# Reading a helical face: a nanobody against the archaeal protein JW945_06065

The surface this nanobody covers is built mostly from helices. A greasy strip of aromatic and aliphatic side chains runs through it, with acidic residues, an arginine and several small polar residues around it. The target is the UPF0147 protein JW945_06065 from a Methanomicrobia archaeon. All structures and binding effects here are computed predictions; nothing has been measured.

Target sequence: MEPADKDEVVHRCIEMLDEILGDTTVPRNLRRSAGELKDQLLNDEESLAMRVASVISDFDDLSSNPNTPAHTRAQIWSIVSQLETISGED

Starting nanobody: QVQLVESGGGSVQAGGSLRLSCAASGKILRILIMGWFRQAPGKEREGVAALWTADGGTYYADSVKGRFTVSLDNAKNTVYLQMNSLKPEDTALYYCAALIKTRDSSGRVINRFYWGQGTQVTVSA

Co-folded model of the target and the binder:
């Protein structure tokens, strides 16, 4: 995958995390978790590969919350799938 | 390591049914989310259905609600997709996918997302 394609995936994932953050129908603890994962993904002191691995490793916070709305489950499923496409490349 | 192996794809006429299966094997501490994506020719891969093991919650794409059912056999680490009332627009390569808590080669507990190889579903008018 070309570096520009990886940047596009990262930006798309950031947009989806931002949608969760701004969605008042989403429980506050889930919105906080989305913000923390966004911060990890934007941490420019780590390589992209390390950032993606860290986010996937900490994905428990998004994947174990009861009361997650159905539309948010769609976003979570999409985010984790797209992050995987860039996790094995560096 | 973890592997996902799909089965159950094939060809059916519109209105028919198929059941996809996907077995996860390997170093599995816990499955967190398991489910299905699909990709039709010339289209982006899209989420179809998924099941969260923590609370049994599900997601279905609007285009498949009421026709598809995702389920999980925890004892076999196997997810199923029951597809009823199939339509030509359901034609796609269907991928199993899972977010799985596992151990890496150093013994560290990590989460990792896995894809199956895909199984073709073809629905003729």
């Amino acid at each position: 995958m070309e570096p520009a394609d990886k940047d596009e995936v990262v930006h798309r994932c950031i947009e989806m995390l931002d949608e969760i953050l701004g969605d008042t129908t989403v429980p506050r603890n889930l919105r906080r978790s989305a913000g923390e994962l966004k911060d990890q993904l934007l941490n420019d002191e780590e390589s992209l590969a390390m950032r993606v691995a860290s986010v996937i490793s900490d994905f428990d916070d998004l994947s174990s919350n009861p009361n997650t709305p159905a539309h948010t489950r769609a976003q979570i499923w999409s985010i984790v799938s797209q992050l995987e496409t860039i996790s094995g490349e560096d | 390591q973890v592997q996902l192996v799909e089965s159950g794809g094939g060809s059916v006429q519109a209105g028919g049914s198929l059941r996809l299966s996907c077995a996860a094997s390997g170093k599995i501490l816990r499955i967190l989310i398991m489910g299905w994506f699909r990709q039709a020719p010339g289209k982006e891969r899209e989420g179809v259905a998924a099941l969260w093991t923590a609370d049994g919650g599900t997601y279905y794409a609007d285009s498949v609600k009421g026709r598809f059912t995702v389920s999980l056999d925890n004892a076999k680490n196997t997810v199923y997709l029951q597809m009823n009332s199939l339509k030509p627009e359901d034609t796609a390569l269907y991928y199993c996918a899972a977010l799985i808590k596992t151990r890496d080669s150093s013994g560290r507990v990590i989460n990792r997302f896995y894809w199956g190889q895909g199984t073709q579903v073809t629905v003729s008018a």

Residues are numbered sequentially along each chain, not by an antibody scheme. On the target, W77 sits amid the greasy strip, with I56, F59, V80 and L83 nearby. D60 and E84 bring negative charge, and R73 brings positive charge. On the starting nanobody, I33, A50, A97 and F113 all touch W77. D55 forms a salt bridge with the target's R73, and K101 forms one with its D60. Each variant below is compared with the parent sequence, the best design up to that point.

## 1. I33G + A97K

What if a greasy CDR1 residue is stripped to glycine while a small CDR3 residue becomes charged? In the parent sequence, I33 touches the target's S63 and W77, and A97 also rests on W77. The variant is predicted to impair binding severely, so the parent sequence stays. The model gives no reliable placement for either new residue. A likely reason is that glycine gives up greasy contact while lysine brings charge to an aromatic surface, though the two effects can't be separated.

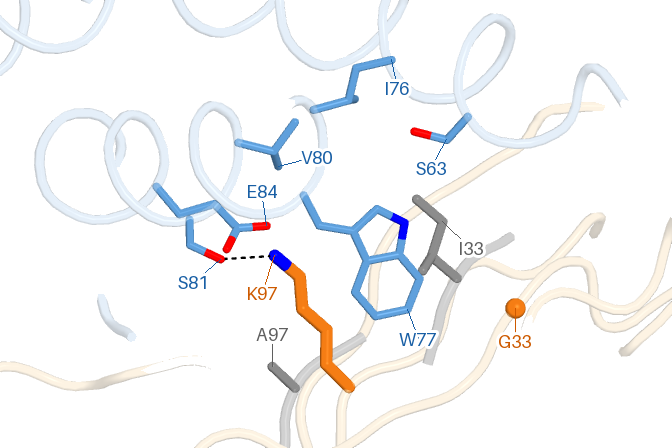
I33G and A97K near the target's S63, W77, V80 and E84, with old side chains in gray, new ones in orange and target residues in blue. Only one of the repeated predictions is pictured each time, with dashes for its possible hydrogen bonds; the text follows the consensus of the predictions, so the two can differ.

## 2. I33K + R112F

Can position 33 carry a charge if a CDR3 neighbor turns aromatic? I33 lies against S63 and W77, while R112 makes only marginal contact with the target's I56. The predicted effect is strongly negative, and the parent sequence is kept. With no dependable pose, the new contacts can't be read. Lysine's charge probably suits the greasy surroundings of I33 poorly, but R112F may also contribute.

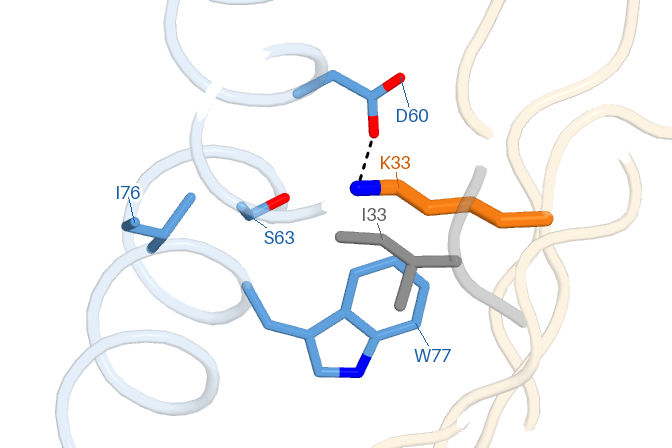
I33K near the target's D60, S63, I76 and W77.

## 3. F113T

Does the large aromatic ring at the end of CDR3 matter? F113 reaches W77, V80, S81 and E84, a broad footprint for one side chain. Replacing it with threonine, the only change here, is predicted to be very harmful, and the parent sequence stands. The variant has no trustworthy pose. The likely reason is that threonine is too short and too polar to replace that greasy contact.

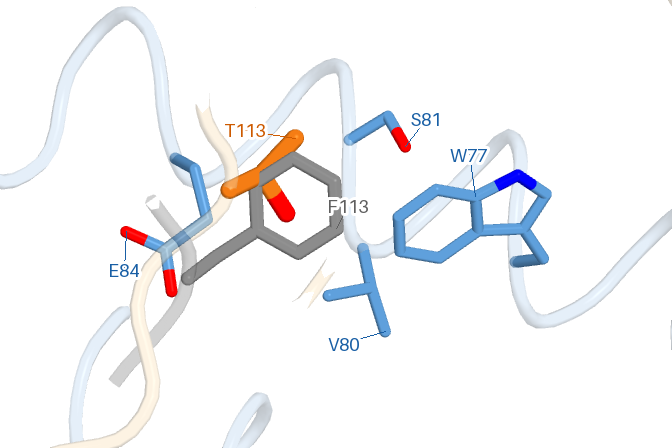
F113T near the target's W77, V80, S81 and E84.

## 4. A50G + L99F

Could a larger ring in CDR3 make up for a smaller residue in CDR2? A50 touches W77, and L99 touches F59 and V80. Binding is predicted to stay about the same, so the parent sequence is retained. F99 now reaches I56, F59, S63 and V80, and R30 gains a salt bridge with D60. In exchange, G50 has little contact with W77, N111 loses its hydrogen bond to D60, and W115 no longer rests against E84. The gains and losses may simply offset each other.

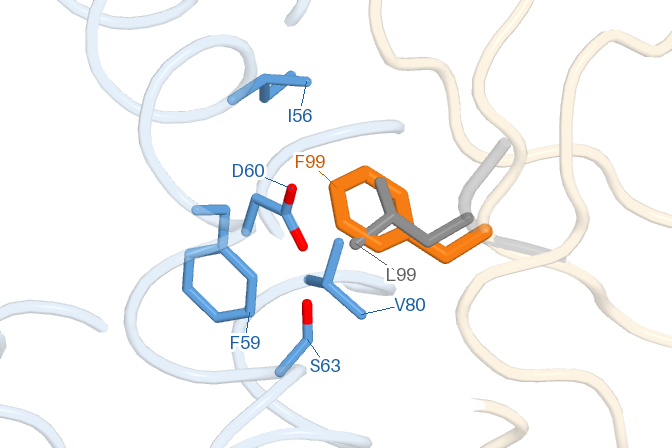
L99F near the target's I56, F59, D60, S63 and V80.

## 5. I33F + K101R

What if I33 becomes a greasy ring and K101 swaps one positive charge for another? I33 contacts S63 and W77; K101 pairs with D60 across the interface. The variant is predicted to impair binding severely, leaving the parent sequence in place. No reliable pose shows what went wrong. Arginine keeps the charge, so charge loss is not the explanation. Phenylalanine's extra bulk at position 33 is one possibility.

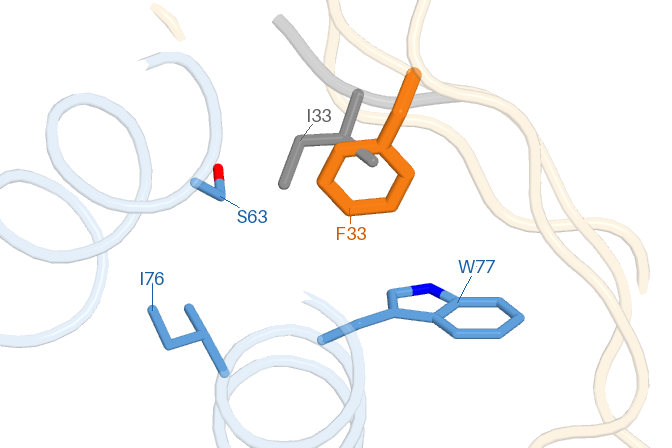
I33F near the target's S63, I76 and W77.

## 6. W52F

Is the double ring of W52 needed in CDR2, or will a single ring do? W52 rests on S63, R73 and I76. This single change is predicted to improve binding, and W52F joins the parent sequence. F52 touches the same three residues, while the side chain of N111 gains a hydrogen bond to the backbone of I56. The smaller ring may fit this spot more easily while staying greasy and aromatic, but the contacts only partly explain the gain.

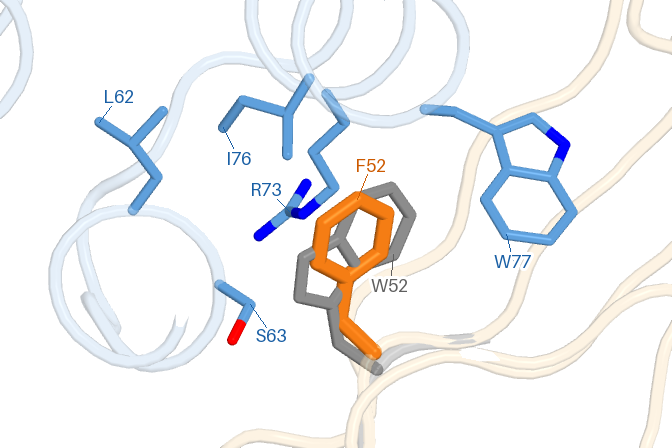
W52F near the target's L62, S63, R73, I76 and W77.

## 7. A54S + F113L

Can leucine stand in for F113 while A54 gains a hydroxyl? A54 touches S64, and F113 spans W77, V80, S81 and E84. The variant is predicted to impair binding, so neither change is carried forward. S54 still meets S64. L113 keeps V80 and E84 and adds L83, but loses W77 and S81. The backbone of W36 gains a hydrogen bond to W77, and R45 a salt bridge with E84, yet W115 loses its hydrogen bond to E84 and L99 its contact with V80. In this setting, the lost contacts may outweigh the new ones.

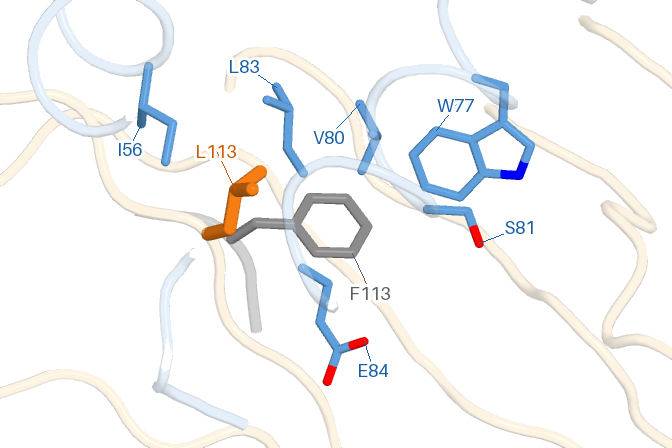
F113L near the target's I56, W77, V80, L83 and E84.

## 8. F52W + N111A

What happens if tryptophan returns to position 52 and N111 loses its polar group? F52 contacts S63, R73 and I76. The side chain of N111 hydrogen-bonds to D60 and to the backbone of I56 and S57. Together, the changes are predicted to be harmful, and the parent sequence remains. W52 recovers the same three contacts, but A111 only touches S57. Alanine can't make the side-chain hydrogen bonds, a plausible cost, although the return to tryptophan may share the blame.

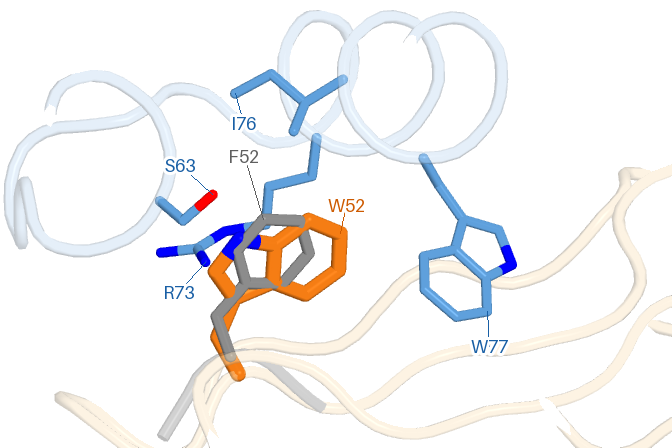
F52W near the target's S63, R73, I76 and W77.

## 9. A50N + Y59T

Would two polar CDR2 residues suit the edge of the greasy strip? A50 rests on W77, and the ring of Y59 covers A74 and W77. The predicted effect is negative, so the parent sequence is unchanged. N50 still touches W77, but T59 shifts to A70 and R73, and N111 loses its hydrogen bond to the backbone of I56. Threonine is smaller and has no aromatic ring, which may explain the weaker cover over W77.

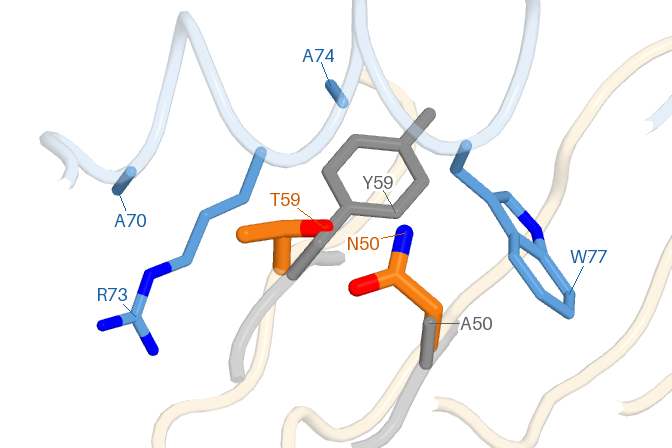
A50N and Y59T near the target's A70, R73, A74 and W77.

## 10. L32V + A97M

What if CDR1 gives up a little bulk while CDR3 gains a long, greasy side chain? L32 makes slight contact with D60 and S63, and A97 touches W77. The variant is predicted to improve binding, and both changes enter the parent sequence. V32 now rests on D60, M97 keeps W77, and I33 gains F59 and V80. F113 gives up W77 and S81, and L99 gives up V80. M97 offers more greasy surface than alanine, a likely help, but the pair can't be credited separately.

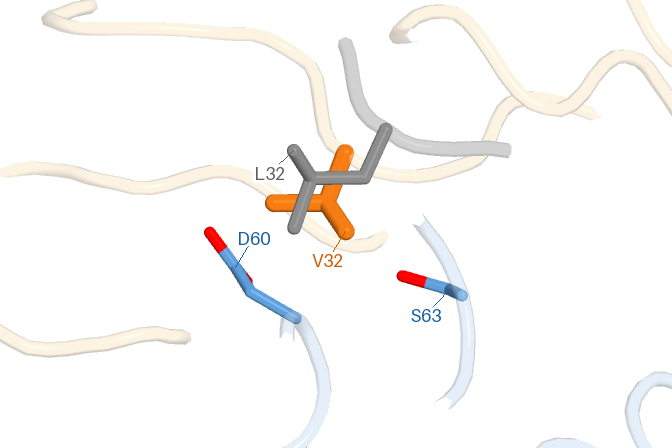
L32V near the target's D60 and S63.

## 11. A54S + L99I

Does the shape of a greasy CDR3 residue matter when its size stays the same? L99 touches F59, and A54 touches S64. With serine at 54 as well, the variant is predicted to be very harmful, and the parent sequence holds. It has no dependable pose. Both changes are modest: isoleucine is as greasy as leucine but branched differently, and serine adds one hydroxyl. The contacts don't explain so large a loss.

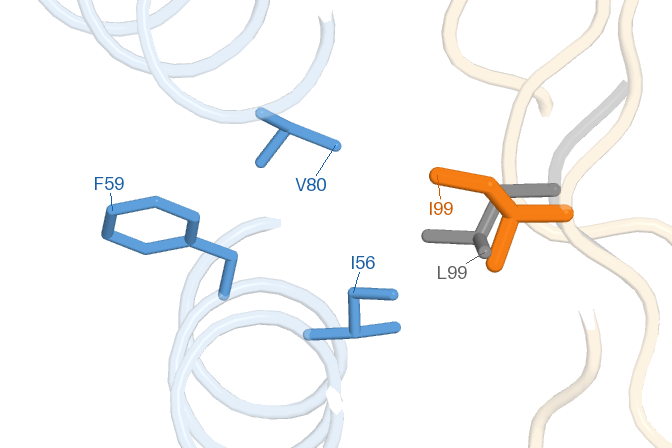
L99I near the target's I56, F59 and V80.

## 12. G57F + Y59F

Can CDR2 take another ring at position 57 while Y59 loses only its hydroxyl? G57 has slight contact with R73, and Y59 covers A74 and W77. The predicted effect is strongly negative; the parent sequence is kept. The model can't place the variant reliably. Phenylalanine is far bulkier than glycine, so crowding at 57 is a reasonable suspicion, but losing the tyrosine hydroxyl may matter too.

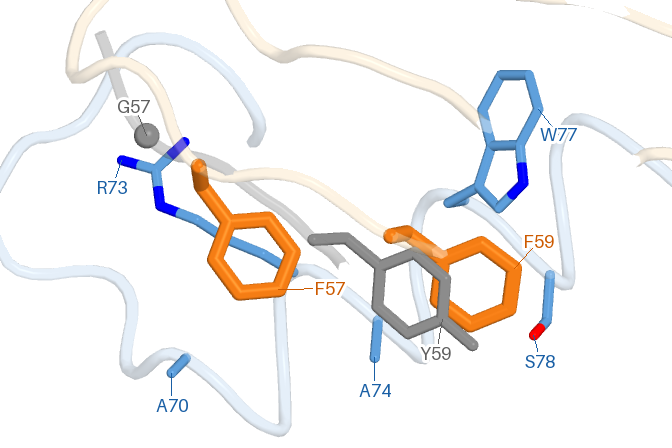
G57F and Y59F near the target's A70, R73, A74 and W77.

## 13. T58Y + L99M

Would a flexible methionine serve at position 99, with a larger ring at 58? T58 only grazes R73, and L99 rests on F59. Binding is predicted to be severely impaired, and neither change is kept. Y58 still only grazes R73, and M99 still meets F59. M97 gains V80, but I33 loses F59 and V80, and N111 loses its contact with S57. The loss of greasy contact around I33 may be part of the reason.

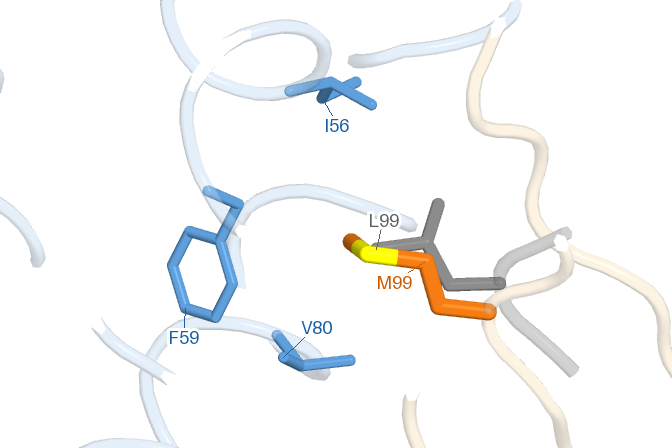
L99M near the target's I56, F59 and V80.

## 14. I33W + G57Q

Can position 33 hold the largest aromatic side chain? I33 now touches F59, S63, W77 and V80, while G57 brushes R73. Paired with glutamine at 57, the change is predicted to be very harmful, and the parent sequence stays. There is no reliable pose to inspect. Tryptophan may be too large for the space isoleucine fills, though G57Q also adds bulk.

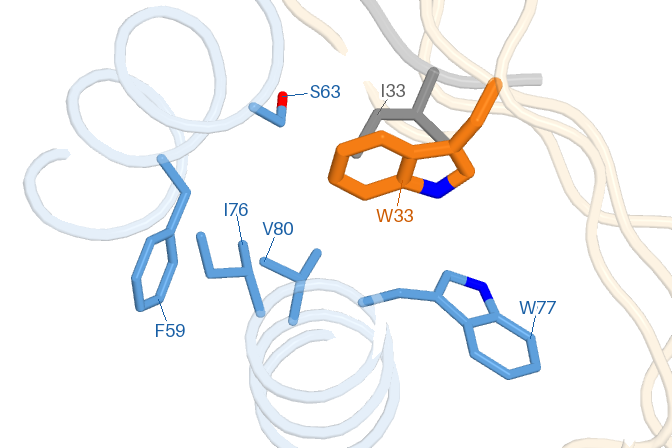
I33W near the target's F59, S63, I76, W77 and V80.

## 15. V32H + F52Y

What if two greasy positions each gain a polar group? V32 rests on D60, and F52 on S63, R73 and I76. The variant is predicted to impair binding severely, so the parent sequence remains. Its placement is too uncertain to read contacts. Tyrosine adds a hydroxyl to the ring and histidine is more polar than valine; either could disturb greasy packing, and the pair leaves the cause open.

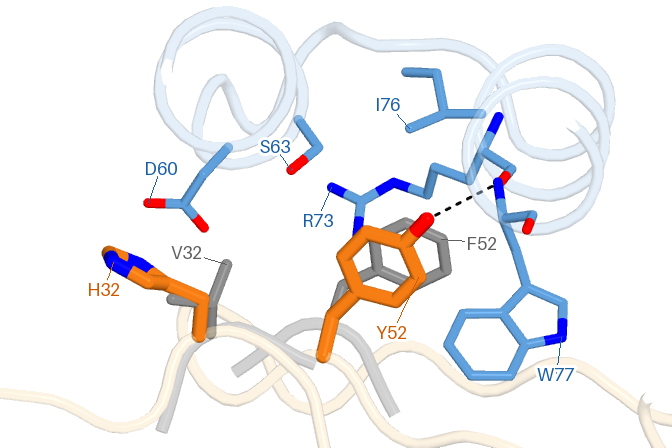
V32H and F52Y near the target's D60, S63, R73, I76 and W77.

## 16. F52T + Y59K

Does CDR2 need its two rings? F52 covers S63, R73 and I76, and Y59 covers A74 and W77. Removing both is predicted to be very harmful, and the parent sequence is retained. No trustworthy pose emerges. The variant loses two aromatic surfaces at once, and K59 may also be repelled by the target's positively charged R73.

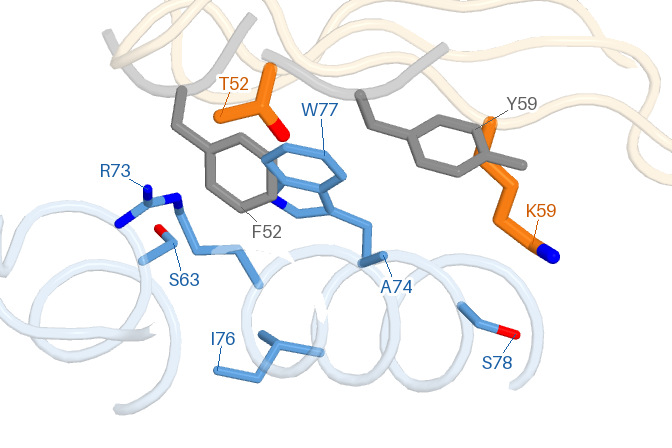
F52T and Y59K near the target's S63, R73, A74, I76 and W77.

## 17. F113L

Does leucine fare differently at position 113 on its own, now that M97 is next to the interface? F113 currently touches I56, V80, L83, E84 and S87. The change is predicted to impair binding, and the parent sequence keeps F113. L113 holds on to I56, L83 and E84 but drops V80 and S87. The backbone of W36 gains a hydrogen bond to W77, R45 a salt bridge with E84, and M97 contact with V80. I33 loses V80, and N111 loses S57. Leucine's smaller surface may account for some of the cost.

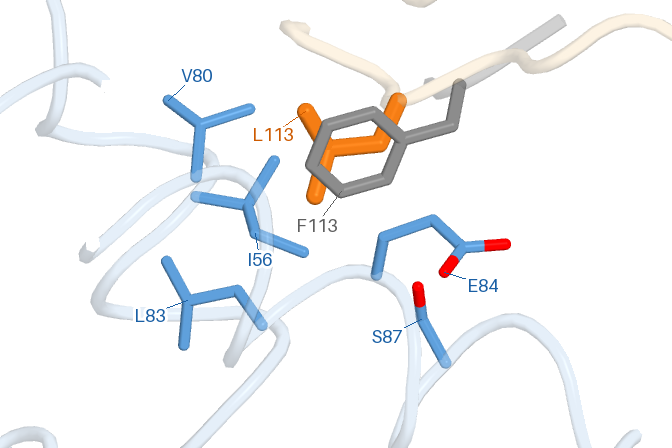
F113L near the target's I56, V80, L83, E84 and S87.

## 18. A50M

Can A50 grow into a long, greasy side chain against W77? Alanine already touches that ring. This single change is predicted to be very harmful, and the parent sequence stands. The variant has no dependable pose. Methionine is greasy too, so polarity isn't the problem; its extra length probably crowds the site.

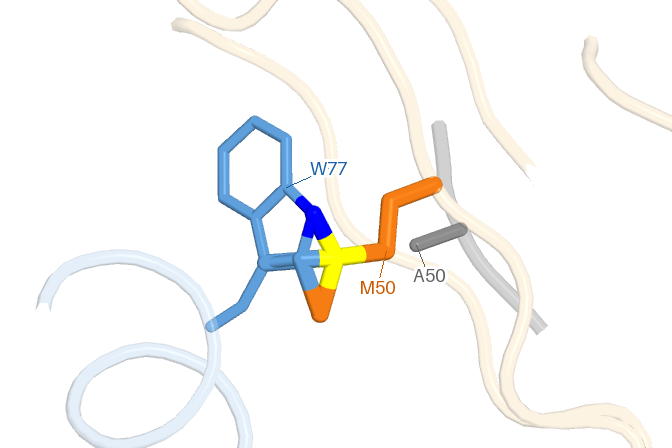
A50M near the target's W77.

## 19. L99I + F113L

What if isoleucine at 99 and leucine at 113 arrive together? L99 rests on F59, and F113 on I56, V80, L83, E84 and S87. The pair is predicted to improve binding, and both changes join the parent sequence. I99 keeps F59, and L113 keeps I56, L83 and E84. R45 gains a hydrogen bond to S81 and a salt bridge with E84, and the backbone of W36 a hydrogen bond to W77. I33 loses S63 and V80, and M97 loses W77. The new polar contacts may help, but similar ones appeared with F113L alone, so they don't fully explain the benefit of the pair.

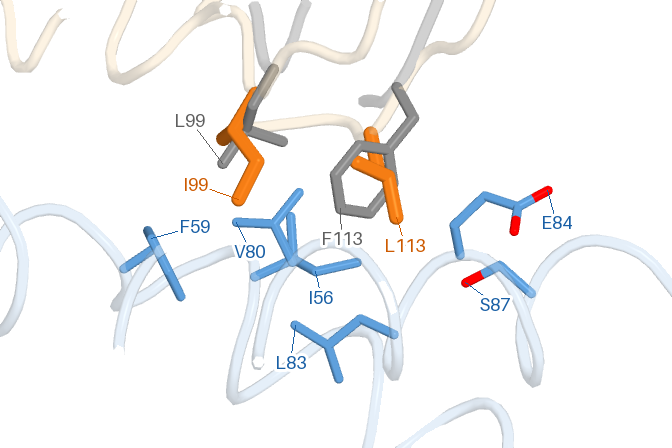
L99I and F113L near the target's I56, F59, V80, L83, E84 and S87.

## What this target wants from a binder

The best design carries L32V, W52F, A97M, L99I and F113L, and its predicted improvement over the start is large.

Final nanobody: QVQLVESGGGSVQAGGSLRLSCAASGKILRIVIMGWFRQAPGKEREGVAALFTADGGTYYADSVKGRFTVSLDNAKNTVYLQMNSLKPEDTALYYCMAIIKTRDSSGRVINRLYWGQGTQVTVSA

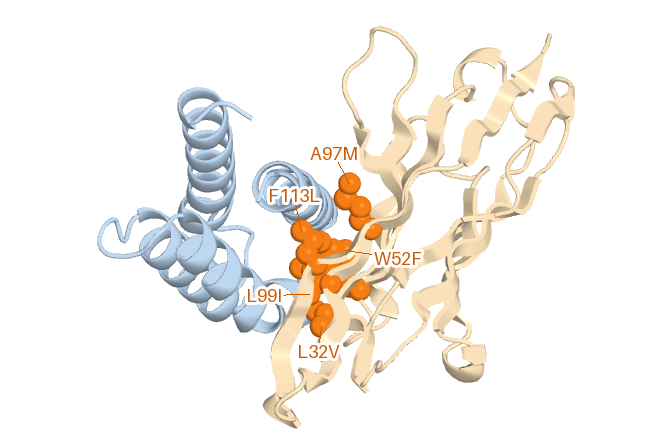
The whole final complex, with the target in pale blue, the nanobody in pale orange and the changed side chains as orange spheres.

The predictions favor a greasy core around the target's W77 and F59, fitted with care. Position 33 favors isoleucine: glycine, lysine, phenylalanine and tryptophan all fare badly, though always alongside another change. Position 50 favors a small residue. Methionine alone is very harmful there, while glycine is tolerated in a pair. Position 52 favors phenylalanine, which improves on tryptophan by itself; tyrosine and threonine fail in pairs. Tyrosine is the safest choice at 59, since every replacement tried there fails, again only in pairs. Methionine at 97 looks promising beside V32, whereas lysine comes with a severe loss.

Positions 99 and 113 should be considered together. Both need greasy side chains, and threonine at 113 is very harmful. Leucine at 113 is harmful alone but helpful with isoleucine at 99, and that isoleucine fails when paired with A54S. A side chain's value here depends on its neighbors.

Around this core, the predictions favor matching charge: D55 toward the target's R73, R30 and K101 toward its D60, and R45 toward its E84. N111 adds side-chain hydrogen bonds to D60 and to the backbone of I56 and S57, and removing them coincides with a loss. What to avoid is charge against the greasy strip, extra bulk at 50 and probably at 33, and the assumption that a change harmful in one setting must be harmful in all.